The face of this target that a binder has to cover offers no single kind of chemistry. At one end, two neighbouring phenylalanines, F83 and F84, sit in a loop beside R85 and K86, so grease and positive charge lie side by side. In the middle, G101, N102 and N107 form a loop region rich in exposed backbone, with the acid D105 on a short helix close by. At the far end, strands carry E119, S121, Q122, E123 and I124, with R134 among them. A binder must therefore bury nonpolar surface, answer charges of both signs and satisfy polar backbone within one interface. The binder here was a 70-residue minibinder that meets this surface with two helices, called helix 1 and helix 2 below.

The target was a LURP-one-related family protein from Tissierellia, possibly only one domain of it. Its sequence, numbered from the first residue shown, was: MHNLYVKQKVFKITDHYEVLDYNQNAVYYVDQDFKIIGNTVNVTKADGSGNFVIDREIFTLMPRYNVKFSDGRSFVIKQNFTFFRKDIDVISDEYSLKLEGNFLDLNFSIYDSERLVGEISQEILAWGDTFVIRVIEPEYEEELLALLIAVDDIKDMQQH

Everything that follows, structures and binding outcomes alike, was computed; nothing was measured.

The starting design, which served as the first template, was: MELTEEERKFLESLKIYLDYMREYAKKKAEWMERLRNGGDEERERARREFVKWNRESYREHNRKLDEVEQ

Predicted starting complex, target first:
């Protein structure tokens, strides 16, 4: 178990920002590429060991994101169709992820077949307001970061 | 005038949603106050309590909506 940190003041405000460990060392670089059609977020592990890309699909009724990892894994993040039901689907052949909690406030837990694998929340730290990713199962670290980025994009579309 | 089944379900679902939002706002405000005023151990306890409540509240909200659709 370990934590990742994203300072709230840079999250989605800059084209380039860092994901930090407890000692404030960068462990991921996040780069947002604007395109005329759709948006792409590139996430690179600071040690060079891998990357992943989040592509928002265009022309969809509900927000839908394709996440593709450098090792060939992939999954889809999709908002379900009902306004009153709080539900996001993660579509994958490899795992059965569920988000539980008010994820539109960026406070939620992530389960794989009822096993808690991570938590995302806001914390007030000495160096500023921060989104904390608590990586409970280390093998899900990249998925948890991808979920934070995608769910925040969903939140922005719902609340703007 | 008498409501259709669909109109009744919509209004009941709207009430469930508004109740969920109101309760969430109240609990989050309480949680944030504990984060501002607490030492390290109280802040960690407050976080764990809020995470547990947040999950249970989310599940109950969806369960109530599922009952309306039945």
């Amino acid at each position: 178990m370990h934590n990742l940190y994203v300072k709230q003041k840079v999250f989605k405000i800059t084209d380039h920002y860092e994901v930090l460990d407890y000692n404030q060392n960068a462990v991921y670089y996040v780069d947002q590429d604007f395109k005329i059609i759709g948006n792409t977020v590139n996430v690179t592990k600071a040690d060079g060991s891998g990357n992943f890309v989040i592509d928002r699909e265009i022309f969809t009724l509900m927000p839908r994101y394709n996440v593709k990892f450098s090792d060939g894994r992939s999954f889809v993040i999709k908002q379900n169709f009902t306004f009153f039901r709080k539900d996001i689907d993660v579509i994958s052949d490899e795992y059965s992820l569920k988000l539980e909690g008010n994820f539109l406030d960026l406070n939620f837990s992530i389960y794989d077949s009822e096993r808690l694998v991570g938590e995302i929340s806001q914390e007030i730290l000495a160096w500023g307001d921060t989104f904390v990713i608590r990586v409970i199962e280390p093998e899900y670290e990249e998925e948890l970061l991808a979920l934070l980025i995608a769910v925040d994009d969903i939140k922005d579309m719902q609340q703007h | 005038m008498e409501l259709t089944e669909e109109e009744r379900k919509f209004l009941e679902s709207l009430k469930i949603y508004l109740d969920y939002m109101r309760e969430y706002a109240k609990k989050k405000a309480e949680w944030m106050e504990r984060l501002r005023n607490g030492g390290d151990e109280e802040r960690e306890r407050a976080r764990r309590e809020f995470v547990k409540w947040n999950r249970e509240s989310y599940r109950e909200h969806n369960r109530k909506l599922d009952e309306v659709e039945q």

In its modelled complex, helix 1 laid F10, S13, L14 and Y17 against the target's F84, while Y24 and K28 reached D105. Helix 2 brought R47 to E119, N54 to the 101-107 loop, R55 and R59 to E100, and Y58, N62, L65 and D66 to the stretch around R85 and K86.

The first candidate carried two substitutions, K26->E on helix 1 and R48->E on helix 2. When both were introduced into the template, predicted binding improved, and the pair was carried forward. Neither position had a steady contact with the target before or after the change, so each swapped a positive charge for a negative one away from the modelled contacts. Elsewhere, Y17 and Y58 lost their packing on the target's K86, and Y58 lost a hydrogen bond to the backbone of L99. None of this accounts for the gain, and nothing separates the two substitutions.

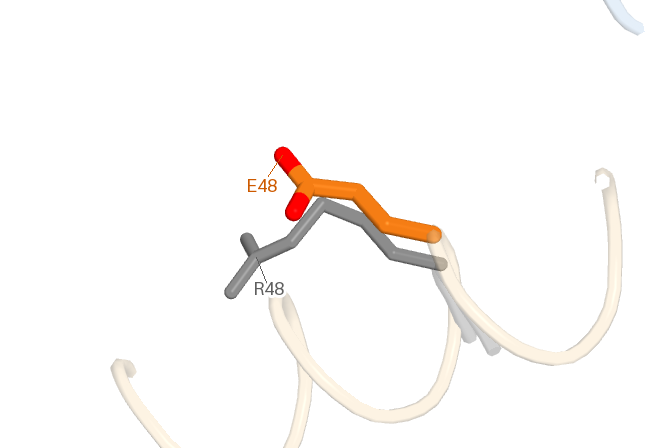
Close-up of R48->E, with the old side chain in gray and the new one in orange; target residues are blue in these views, but none lies close enough to be drawn here. The close-ups each come from a single predicted structure, whose polar contacts are dashed; some don't hold up in repeat predictions, and the text doesn't count them.

The next candidate was Y24->E, in the middle of helix 1. On this prediction, the substitution would make binding much weaker, and the template stood. Y24 had packed on the target's N102 and D105 and hydrogen-bonded to D105 and N107. With glutamate there, the model no longer settled on a trustworthy placement of the binder, so no new contacts can be read. A likely reason is that a negative charge replaced an aromatic ring right beside the acid D105.

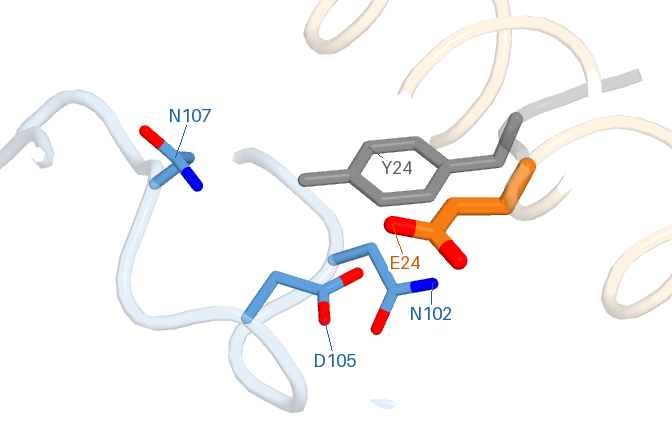
Close-up of Y24->E, with the target's N102, D105 and N107.

W31->Y changed one aromatic residue for another, further along helix 1. The verdict was stabilizing for binding, as a prediction, and the tyrosine joined the template. W31 had packed on the target's S121; Y31 instead made a hydrogen bond to the backbone of Q122. Nearby, L35 gained packing on E123 and I124, and R59 gained a hydrogen bond to Y111. There were costs too: Y24 lost its hydrogen bond to N107, K28 its packing on D105, and R55 its salt bridge with E100. The smaller, more polar ring probably suited this strand better, where exposed backbone was available to a hydroxyl group.

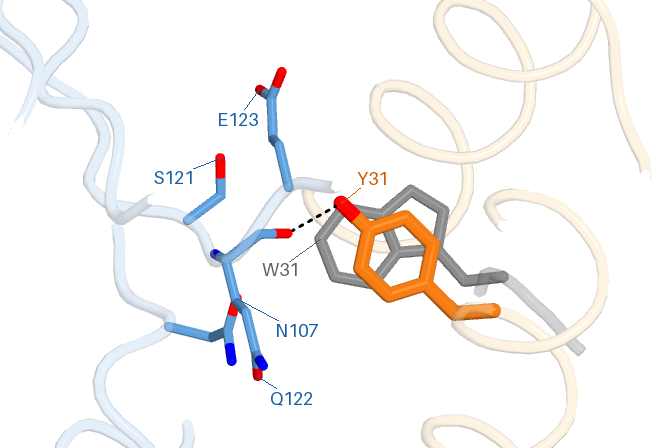
Close-up of W31->Y, with the target's N107, S121, Q122 and E123.

N62->H lay toward the end of helix 2. When it was introduced into the template, predicted binding was left essentially unchanged, and N62 was kept. The asparagine had only marginal contact with the target's R85 and D87. Histidine packed on R85 and hydrogen-bonded to D87, yet these visible additions brought no predicted benefit. The contacts alone do not say why.

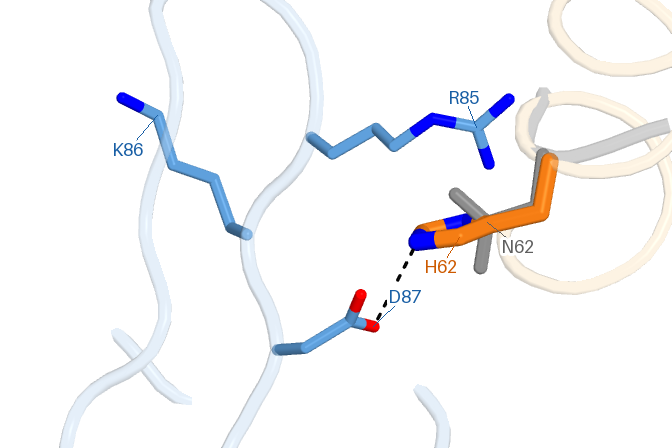
Close-up of N62->H, with the target's R85, K86 and D87.

Y58->H came one helical turn earlier on helix 2. On this prediction, it would make binding weaker, and the template kept its tyrosine. Y58 had hydrogen-bonded to the backbone of K86 and to D87, and had packed on E100, G101 and F103. H58 hydrogen-bonded to E100 and to the backbone of G101, but packed only on G101. N62 gained packing on R85 and a hydrogen bond from its own backbone to that residue, without making up the difference. The smaller ring probably could not cover the same surface.

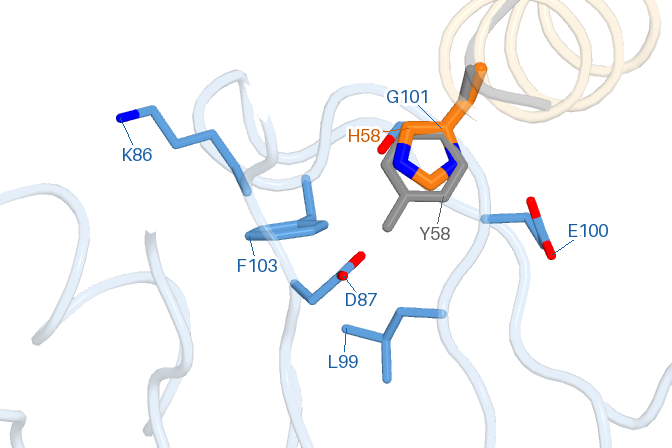
Close-up of Y58->H, with the target's K86, D87, L99, E100, G101 and F103.

R47->E reversed a charge near the start of helix 2. This variant was scored as destabilizing for binding, again only as a prediction, and it was set aside. R47 had formed salt bridges with the target's E119 and E123 and packed on E123 and R134, despite sharing its positive charge with R134. E47 turned the pattern around: it paired with R134 and hydrogen-bonded to S121, but now sat near the like-charged E123. R43 gained a hydrogen bond to the backbone of I124, and R55 a salt bridge with E119. Even so, losing a positive charge beside two acids probably cost more than the new pairing returned.

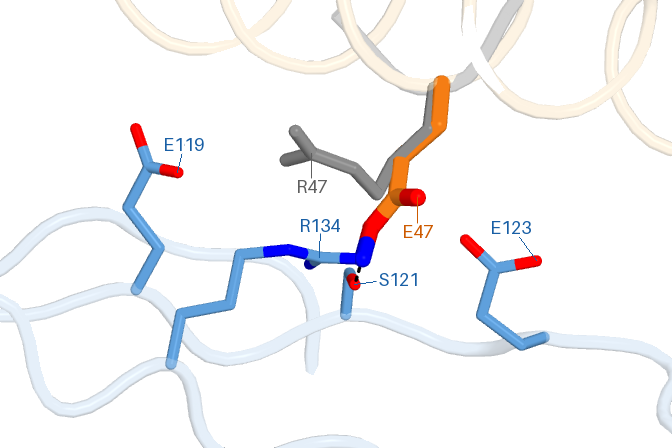
Close-up of R47->E, with the target's E119, S121, E123 and R134.

R36->M fell near the end of helix 1. When it was introduced into the template, predicted binding weakened greatly, and R36 stayed. The arginine had made only slight contact with the target's I124, and the model gave no dependable placement for the methionine variant. So small a contact does not explain so large a loss, and the cause remains open.

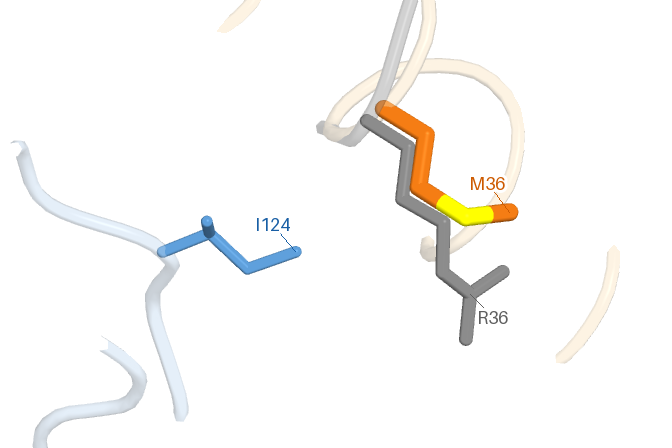
Close-up of R36->M, with the variant laid onto the earlier design's pose beside the target's I124.

V51->M put a longer nonpolar side chain on helix 2. On this prediction, the substitution would make binding stronger, and methionine entered the template. V51 had packed only on the target's E119. M51 packed on N107, F108, E119 and S121, and with it Y24 recovered a hydrogen bond to N107, R55 gained a salt bridge with E119, and the backbone of N62 gained a hydrogen bond to R85. The likeliest reason is size: the longer side chain buried more surface.

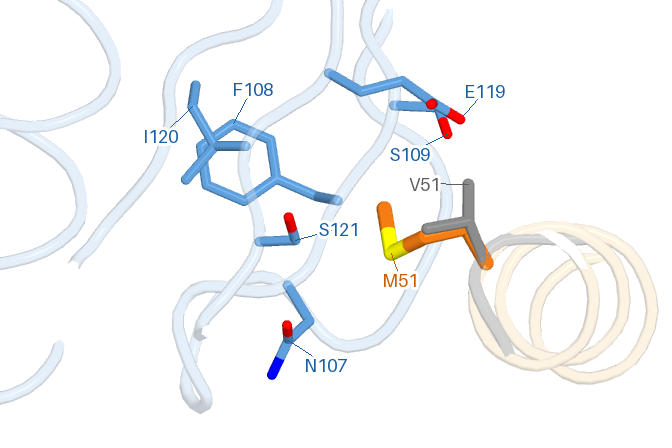
Close-up of V51->M, with the target's N107, F108, S109, E119, I120 and S121.

N54->Q lengthened an amide side chain on helix 2, opposite the target's 101-107 loop. The verdict was strongly destabilizing for binding, by prediction, and N54 remained. The asparagine had packed on G101 and hydrogen-bonded to the backbone of N102 and N107. Glutamine kept all of that and added packing on N107, so the direct contacts do not show the problem. Elsewhere, Y24 lost its hydrogen bond to N107 and Y58 its hydrogen bond to the backbone of K86. The extra length may have disturbed the fit around this loop.

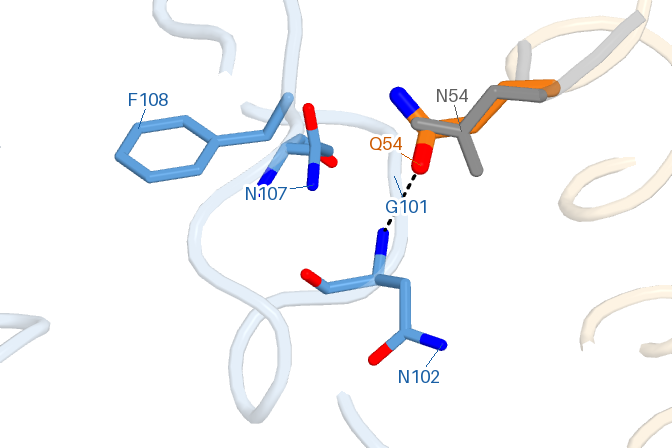
Close-up of N54->Q, with the target's G101, N102, N107 and F108.

The next candidate combined R47->E with M51->F, both on helix 2. When the two were introduced into the template, predicted binding weakened, and neither was kept. At position 47, the salt bridge with the target's E119 and the packing on R134 gave way to a like-charge approach to E123. At position 51, phenylalanine kept every contact of the methionine and added I120. On helix 1, K28 and Y31 lost their hydrogen bonds at Q122, and L35 its packing on E123. The charge reversal had also been predicted to weaken binding by itself, but M51->F was not tested alone, so its share is unknown.

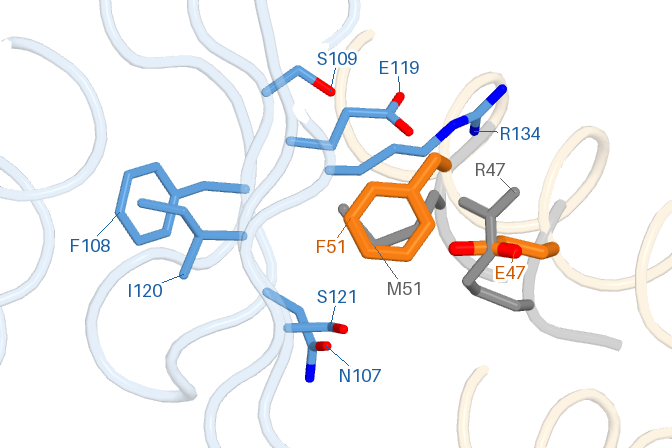
Close-up of M51->F and R47->E, with the target's N107, F108, S109, E119, I120, S121 and R134.

Y24->N and N54->D were introduced together, one on each helix, facing the same part of the target. On this prediction, the pair would make binding much weaker, and the template was unchanged. N24 kept a hydrogen bond to D105 but lost the tyrosine's packing and its bond to N107. D54 hydrogen-bonded to N102 and N107 and packed on N102, but brought its negative charge close to D105. Both the lost ring and the added acid plausibly hurt; the pair cannot show which mattered more.

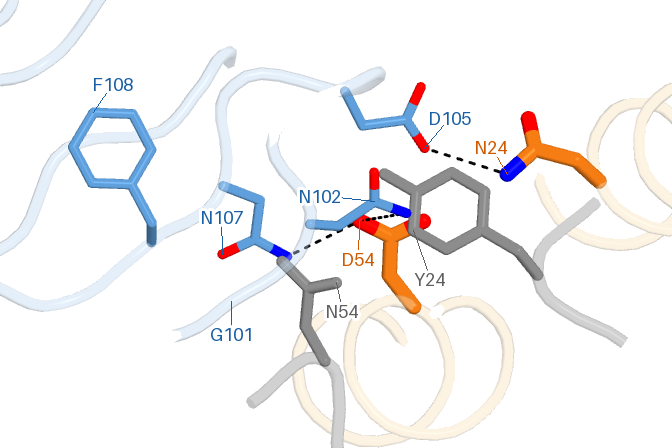
Close-up of N54->D and Y24->N, with the target's G101, N102, D105, N107 and F108.

F10->M exchanged an aromatic side chain for a flexible nonpolar one near the start of helix 1. This variant was neutral for predicted binding, and F10 was retained. F10 had packed on the target's F83 and F84; M10 packed on F84 alone, and the backbone of N62 lost its hydrogen bond to R85. Staying nonpolar against F84 was probably enough here, with no clear need for a ring.

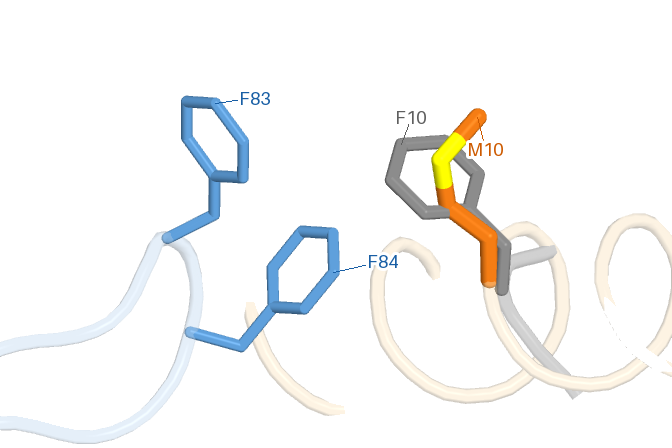
Close-up of F10->M, with the target's F83 and F84.

K28->N removed a positive charge from the middle of helix 1. When it was introduced into the template, predicted binding weakened greatly, and the lysine stayed. K28 had formed a salt bridge with the target's D105 and a hydrogen bond to Q122. N28 only packed on D105. Around it, Y24 lost its hydrogen bond to N107, M32 traded packing on I124 for packing on Q122, and Y58 lost F103. The simplest reading is that a neutral side chain could not answer the acid.

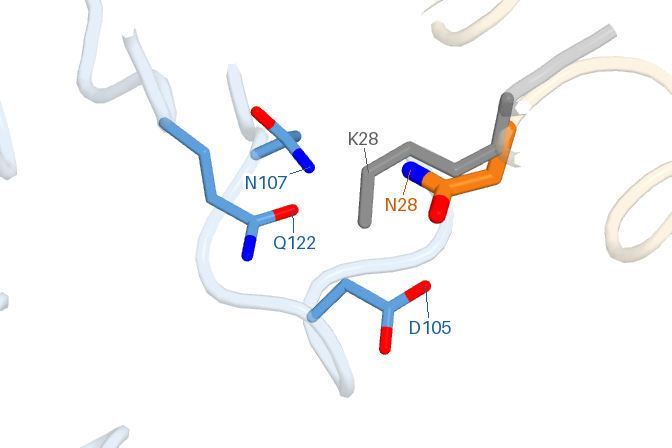
Close-up of K28->N, with the target's D105, N107 and Q122.

N54->T placed a compact, branched side chain at the position on helix 2 that faces G101. On this prediction, it would make binding no different, and N54 was kept. T54 held the packing on G101 but lost both hydrogen bonds to the backbone of N102 and N107. K28 also lost its hydrogen bond to Q122, while N62 gained one to D87. Those two backbone bonds therefore seem less essential than they look. Together with the glutamine result, this hints that side-chain length matters more here.

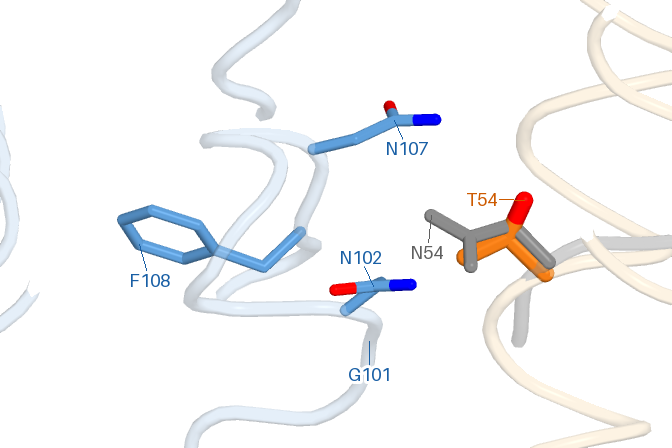
Close-up of N54->T, with the target's G101, N102, N107 and F108.

Y24->F and K28->L, one turn apart on helix 1, were introduced together. The verdict was strongly destabilizing for binding, as a prediction, and both original residues stayed. F24 still packed on the target's N102 and D105 but gave up the hydrogen bonds to D105 and N107. L28 packed on D105 without the salt bridge or the bond to Q122. The pair left D105 facing nonpolar side chains, a poor match for an acid. Losing the lysine had been costly in the asparagine variant too, but the share due to the tyrosine's hydroxyl cannot be separated.

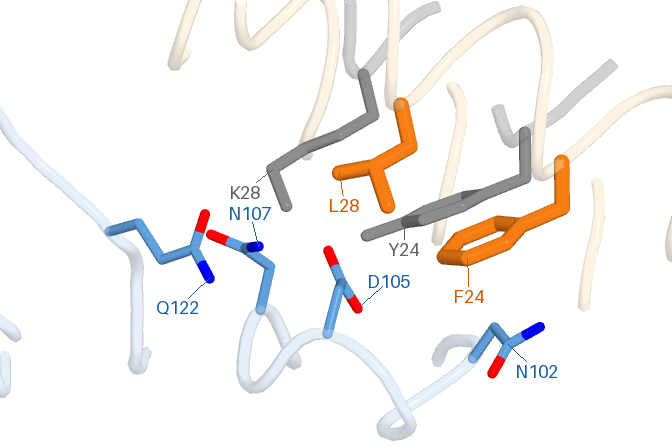
Close-up of Y24->F and K28->L, with the target's N102, D105, N107 and Q122.

H61->Q changed a polar side chain toward the end of helix 2. When it was introduced into the template, predicted binding was left essentially unchanged, and H61 remained. The histidine had hydrogen-bonded to the backbone of the target's F84; the glutamine made only fleeting contact there. That single bond apparently contributed little to the prediction.

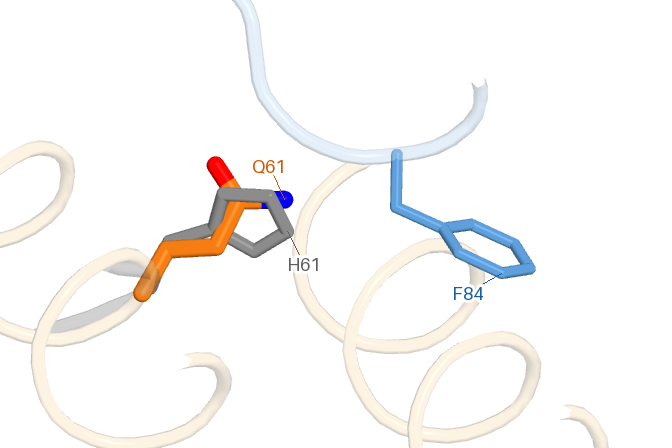
Close-up of H61->Q, with the target's F84.

The best design overall was thus the template that emerged from V51->M, differing from the start by K26->E, R48->E, W31->Y and V51->M. It was predicted to bind far better than the starting design, with a confidently modelled interface: MELTEEERKFLESLKIYLDYMREYAEKKAEYMERLRNGGDEERERAREEFMKWNRESYREHNRKLDEVEQ

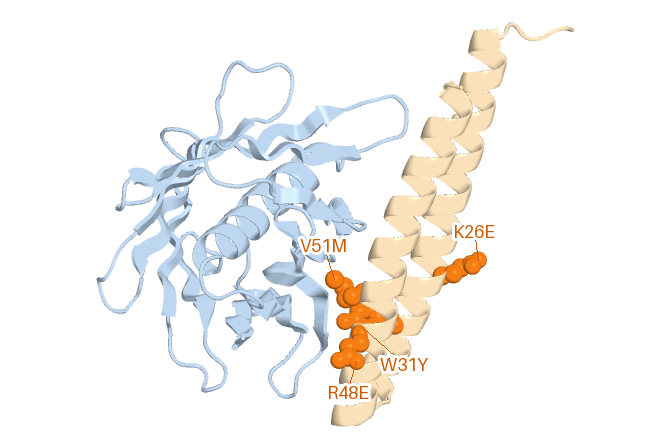
The whole final complex, with the target in pale blue, the binder in pale orange and the side chains that differ from the start as orange spheres.

Taken together, the predictions favor a binder that answers D105 first. Position 28 wants a positive charge: asparagine alone, and leucine alongside a second change, both came with large predicted losses. Position 24 wants an aromatic ring that can also hydrogen-bond; glutamate alone was very poor, while asparagine and phenylalanine failed only in company, so the hydroxyl's own value is unproven. Position 54, against G101, favors a short side chain. Asparagine and threonine served equally well, glutamine did not, and aspartate remains doubtful because it was tried only with a change at Y24.

Along the strands, position 47 favors a positive charge facing E119 and E123, despite R134 nearby. Position 51 favors a long, flexible nonpolar side chain over valine, with phenylalanine unresolved. Position 31 favors tyrosine over tryptophan, and position 58 favors tyrosine over histidine, for its broad packing around E100, G101 and F103. Against F84, position 10 needs to be nonpolar but not necessarily aromatic. Positions 61 and 62 tolerated the changes tried, so they offer room to vary. R36 is best left alone, though its importance is unexplained, and the acids at 26 and 48 are worth keeping as a pair without assuming what each contributes.

What to avoid, on these predictions, is negative charge near D105 or E123, nonpolar or neutral replacements for K28, and extra length at position 54. A new contact in a model is also weak evidence by itself: histidine at 62 gained contacts for no predicted benefit, and glutamine at 54 kept its contacts and still fared far worse.